# Editing a nanobody against a nucleotidyl transferase domain

The target is a polymerase nucleotidyl transferase domain-containing protein from the Bacteroidota/Chlorobiota group: MLLVEIAVDITGKIKDFVSELEKQNLHVEQVFLFGSYAKGTFNEWSDIDIAVVSNDFCGIRLFDKEKMIKAIAAIDFSLSPLPFRPEDFDESNLFVKEILETGIRII

The starting nanobody is: QVQLQESGGGLVQPGGSLRLSCAASGFNVSDSGMSWVRQAPGEGREWVSYINIKGDFIYYADSVKGRFTIARDNVKNTLYLLMDSLKSDDTAVYYCARRRPRGSGSESLDGFAVWGQGTQVTVSS

Residues are numbered sequentially along each chain, not by an antibody scheme. All structures and binding effects described here are computed rather than measured.

The site includes an acidic, aromatic target loop from F42 to D47, a hydrophobic helix face bearing I69, I72 and A73, and a following loop with D76 and F77. Another target helix contributes I10 and K13. At the start, the binder's CDR2 loop covers the hydrophobic face, CDR3 lies along the acidic loop, and binder residues W47, Y50 and F112 gather around target F77. Each mutant is compared with the incumbent, the best design so far.

Mutant 1. D56->N in CDR2 leaves predicted binding about the same. Both residues hydrogen-bond to target K65 through their backbone, which may explain why removing the charge matters little. The starting design remains the incumbent.

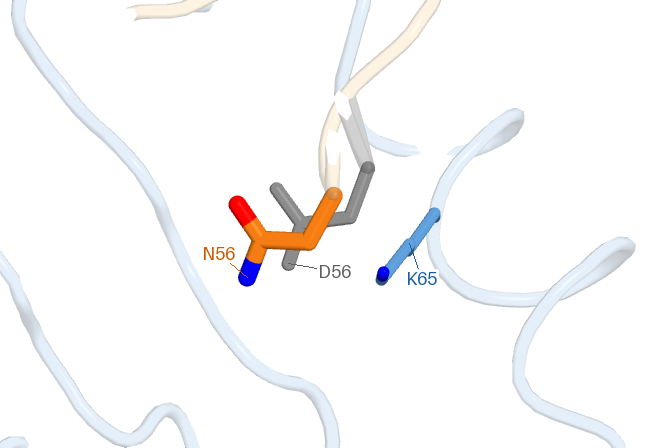
D56->N beside target K65, with the old side chain gray, the new one orange and the target blue. These views use one predicted model apiece and draw its polar contacts as dashes; a bond that most other predictions lack is treated as absent in the text.

Mutant 2. R98->F in CDR3 brings a large predicted loss. Arginine rests against target W45, whereas the mutant has no reliably modelled placement. A rigid ring apparently cannot replace the long, charged side chain, even next to a tryptophan.

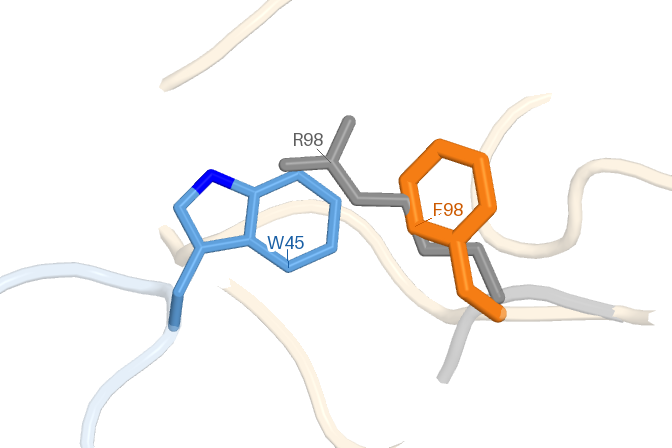
R98->F laid onto the earlier pose, with target W45.

Mutant 3. With D31->W in CDR1 and R99->L in CDR3, the nanobody is far less likely to bind, by the model. D31 only grazes target W45, but R99 forms a salt bridge with target D47 and hydrogen-bonds to the backbone of W45 and S46. No convincing complex emerges. Leucine's inability to make those bonds is a plausible cause, though the bulky tryptophan may contribute.

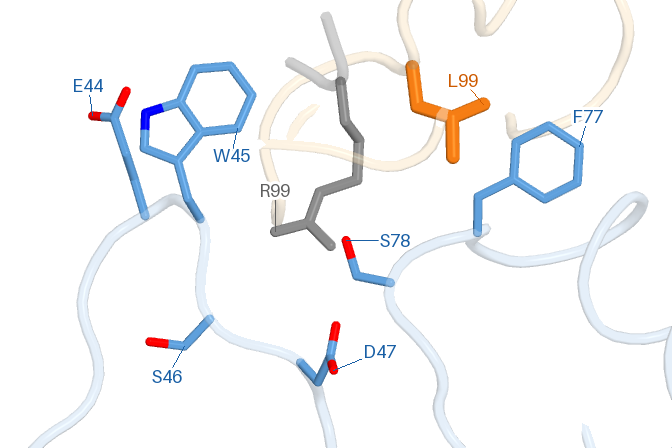
R99->L with target E44 to D47, F77 and S78.

Mutant 4. P101->L and E107->R, both in CDR3, give a predicted gain. Proline sits against target E44 and W45; leucine reaches target I10 and K13 and makes a backbone-to-backbone hydrogen bond with E44. R107 has no stable partner. The binder shifts, and its R99 now pairs with target D76. Leucine's reach and free backbone NH may help, but neither edit is tested alone. Both enter the new incumbent.

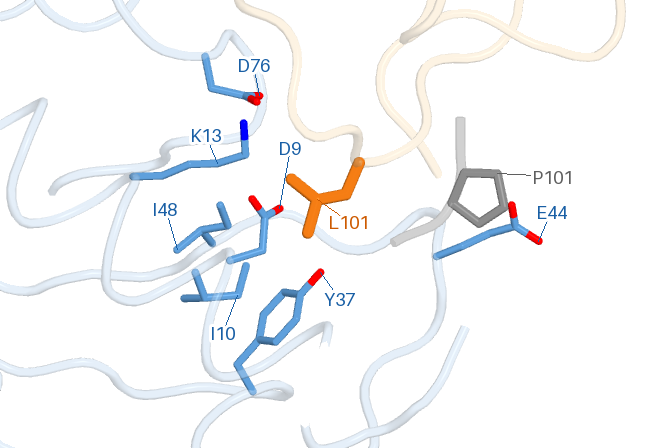
P101->L near target I10, K13 and E44, with the old binder laid onto the new pose.

Mutant 5. S106->G in CDR3 makes no appreciable difference to the prediction. Serine hydrogen-bonds to the target backbone at I72, A73, D76 and F77, where the helix ends, while glycine merely brushes target A74. Bonds gained elsewhere, including one from binder Y50 to the backbone of target F77, may compensate. The incumbent stays.

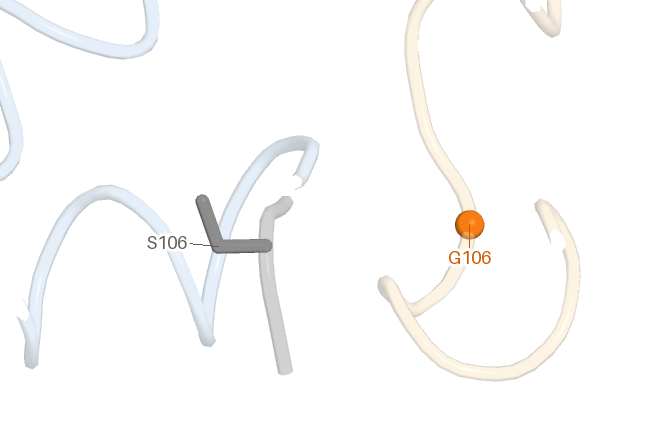
S106->G, with the old binder laid onto the new pose.

Mutant 6. R99->K and G105->S in CDR3 make the design more likely to bind, by the model. Lysine keeps the salt bridge to target D76 and adds packing against F77, while position 105 stays peripheral. Binder L101 also settles against target F42 and E44. The shorter lysine may fit this pose better, although the serine could be shaping the loop. Both edits are carried forward.

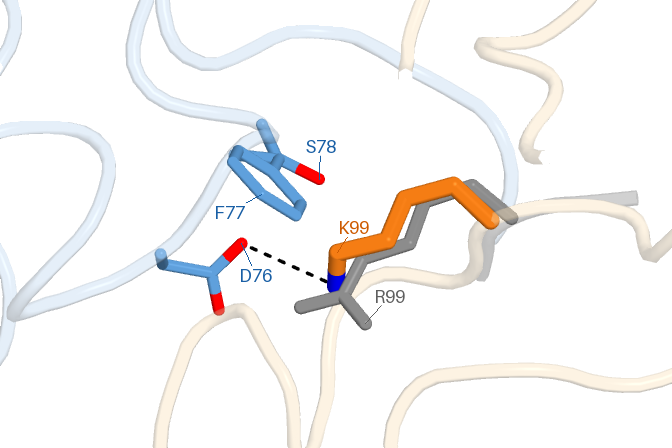
R99->K with target D76, F77 and S78.

Mutant 7. F57->W in CDR2 with S106->W in CDR3 yields a predicted loss. W57 retains the old packing and adds target M68 and a hydrogen bond to the backbone of P81. W106 trades serine's network at the helix end for contact with target A73 alone. Either ring may be too large, and the pair is dropped.

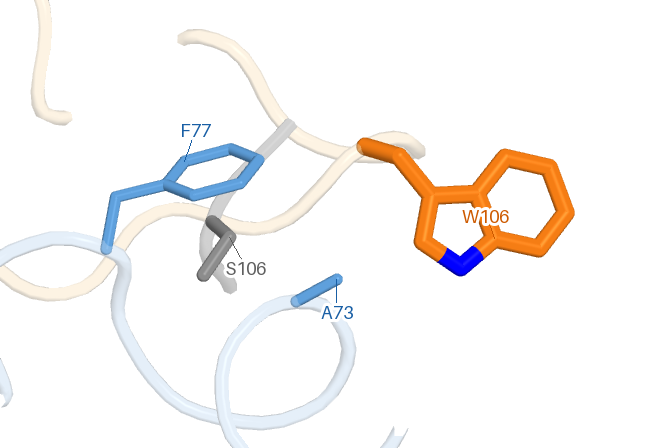
S106->W near target A73 and F77, with the old binder laid onto the new pose.

Mutant 8. For R98->M and R102->H in CDR3, the predicted loss is large. In the incumbent, R98 lies against target W45 and R102 only skims target K13 and D76; the mutant cannot be placed with confidence. Together with mutant 2, this suggests a need for arginine at 98, though histidine's share is unknown.

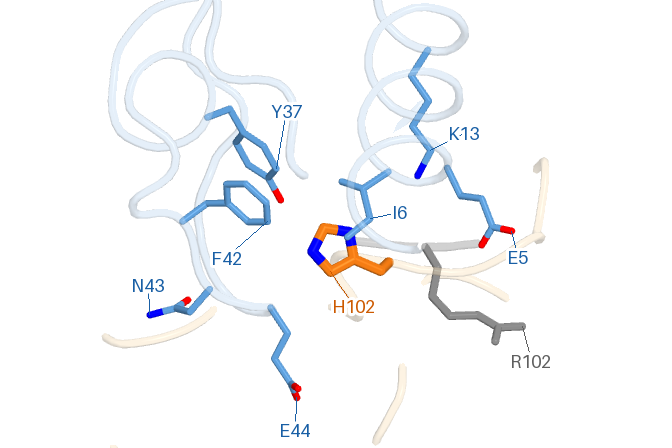
R102->H among target residues including I6, K13, Y37 and E44.

Mutant 9. Combining K99->R and S106->G leaves the nanobody less likely to bind, by the model. Arginine abandons lysine's partner, target D76, for D47 and the neighboring backbone, as in the starting design. Glycine lets go of the helix end. Since S106->G is neutral in mutant 5, the reversal at 99 or the combination may be responsible.

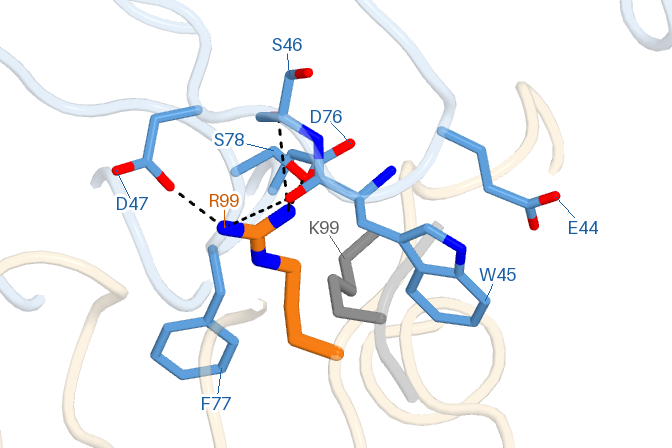
K99->R with target E44 to D47 and D76 to S78.

Mutant 10. Y59->F in CDR2 produces a large predicted gain. Tyrosine touches target I69 and F77; phenylalanine keeps both and adds I72 and A73. The only chemical difference is a hydroxyl, whose removal probably lets the ring sit closer to the hydrophobic helix without burying a polar group. This becomes the incumbent.

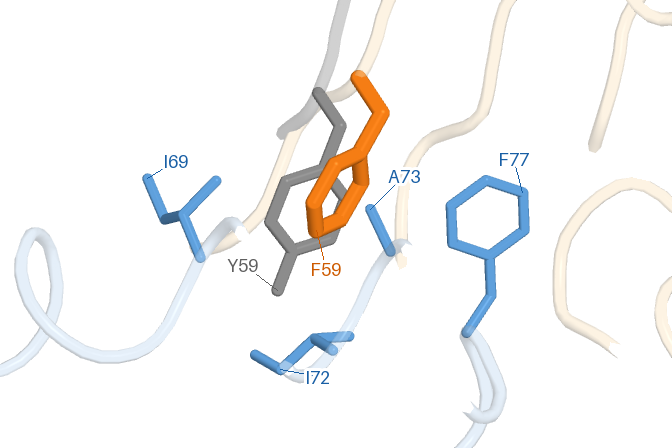
Y59->F with target I69, I72, A73 and F77.

Mutant 11. K99->R and S106->G, repeated on the new incumbent, give a large predicted loss. Again position 99 switches from target D76 to D47, and position 106 disengages. Binder F59 also loses target A73, suggesting that changes in CDR3 can disturb the packing of CDR2.

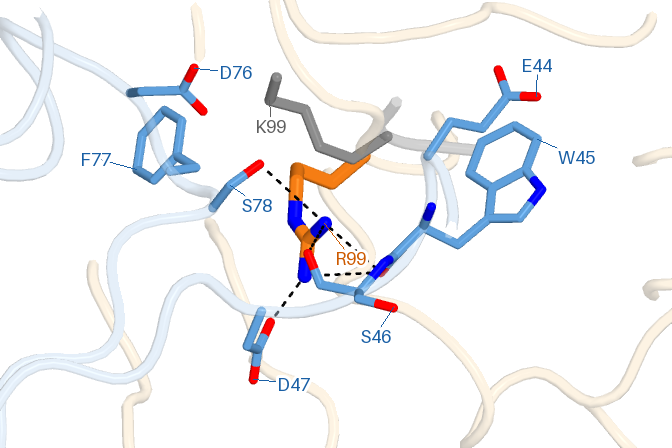
K99->R beside target residues including W45, D47, D76 and F77.

Mutant 12. After F59->W, the design is less likely to bind, by the model. Tryptophan holds target I69, A73 and F77 but misses I72, and neighboring binder F57 loses target K65 and P81. The larger ring seems to fit the helix less well, so phenylalanine stays.

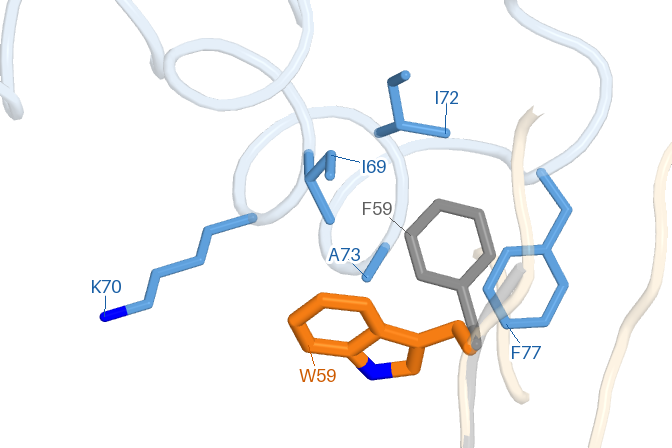
F59->W with target I69, K70, I72, A73 and F77.

Mutant 13. G103->F and S105->N in CDR3 cause a large predicted loss. Glycine's backbone hydrogen bond to target K13 gives way to phenylalanine packing on target I6, and N105 finds no lasting contact. Binder S106 also loses its bonds to target I72 and A73. The loop may need small residues here to hold its shape, but the edits cannot be separated.

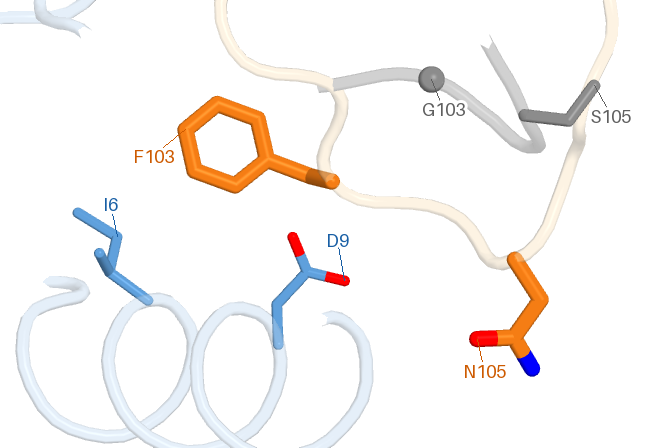
G103->F and S105->N near target I6 and D9, with the old binder laid onto the new pose.

Mutant 14. Y50->R in CDR2 makes the nanobody much less likely to bind, by the model. Arginine still lies against target F77 but lacks tyrosine's hydrogen bond to its backbone. The salt bridge from binder K99 to target D76 also disappears, perhaps because the added positive charge displaces the lysine.

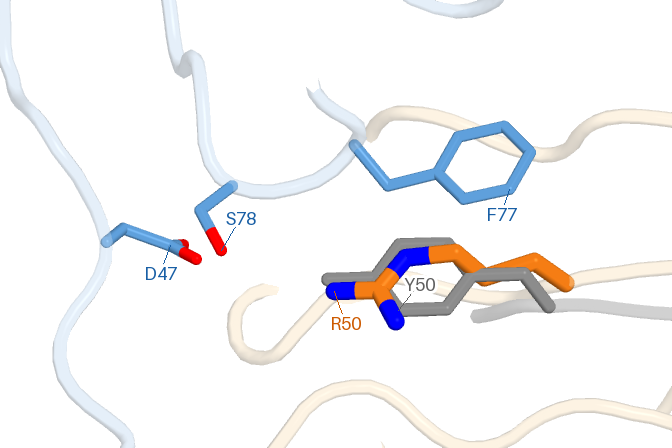
Y50->R with target D47, F77 and S78.

Mutant 15. Pairing Y50->A in CDR2 with L101->F in CDR3 leads to a large predicted loss. Alanine touches target F77 without the hydrogen bond. F101 keeps its backbone bond to target E44 but exchanges packing on F42 and E44 for D9 and K13. The missing tyrosine bond echoes mutant 14, although either edit could do the damage.

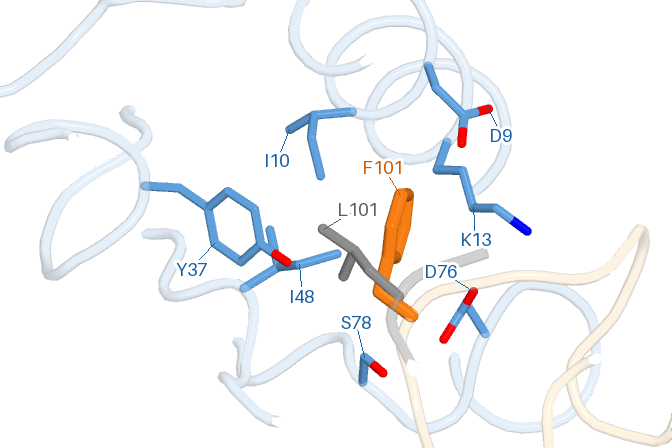
L101->F among target residues including D9, I10, K13 and I48.

Mutant 16. F57->M in CDR2 and R107->G in CDR3 amount to a predicted loss. Methionine retains target K65, I69 and I72 but no longer reaches P81. Position 107 hardly meets target F77 in either form. Reduced packing or a floppier CDR3 could account for the result.

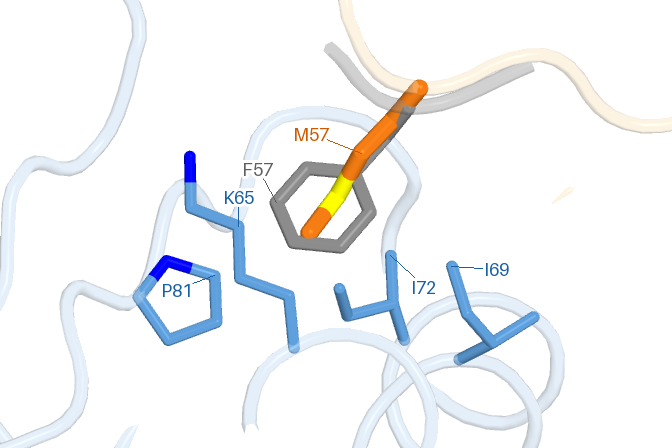
F57->M with target K65, I69, I72 and P81.

Mutant 17. S32->Y in CDR1 plus L101->D in CDR3 is far less likely to bind, by the model. S32 makes only glancing contact with target W45, while L101 nestles among target I10, F42, E44 and I48. The mutant has no dependable pose. Aspartate would probably be unwelcome among hydrophobic side chains and a glutamate, though the tyrosine may also interfere.

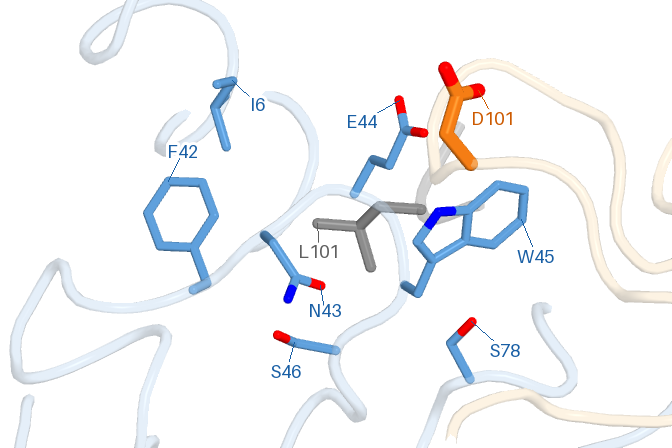
L101->D near target I6, F42 to S46, and S78.

The best design overall is mutant 10, which carries Y59->F, R99->K, P101->L, G105->S and E107->R. It shows a large predicted gain over the start, and its interface is modelled with confidence.

Its sequence is: QVQLQESGGGLVQPGGSLRLSCAASGFNVSDSGMSWVRQAPGEGREWVSYINIKGDFIFYADSVKGRFTIARDNVKNTLYLLMDSLKSDDTAVYYCARKRLRGSSSRSLDGFAVWGQGTQVTVSS

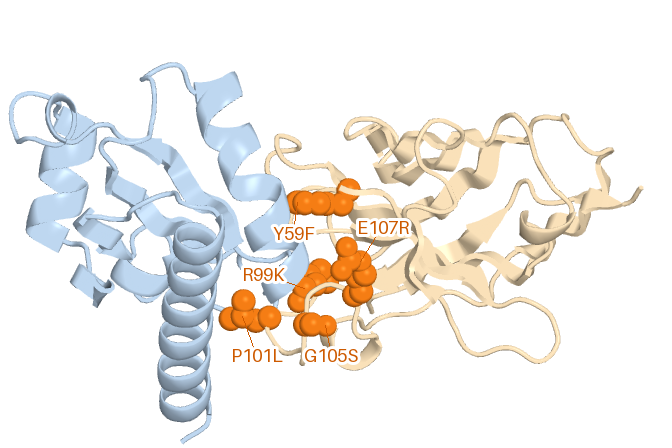
The final complex, with the target pale blue, the binder pale orange and side chains that differ from the start as orange spheres.

On the target's I69, I72 and A73 helix face, the predictions favor phenylalanine at binder position 59, where both tyrosine and tryptophan do worse. Phenylalanine also appears to suit 57, though its replacements come only in pairs. Around target F77, they favor Y50, which supplies both a ring and a hydrogen bond, alongside the unedited binder residues W47 and F112.

In CDR3, where the evidence comes mostly from paired edits, the predictions favor arginine at 98 against target W45, lysine at 99 by target D76, and leucine at 101 between target I10 and F42. Small residues seem to suit 103, 105 and 106, although the hydrogen bonds of S106 are dispensable in one background. The changes to avoid are hydrophobic replacements for R98, removal of the tyrosine at 50 and, less certainly, a negative charge at 101 or bulky rings in CDR3.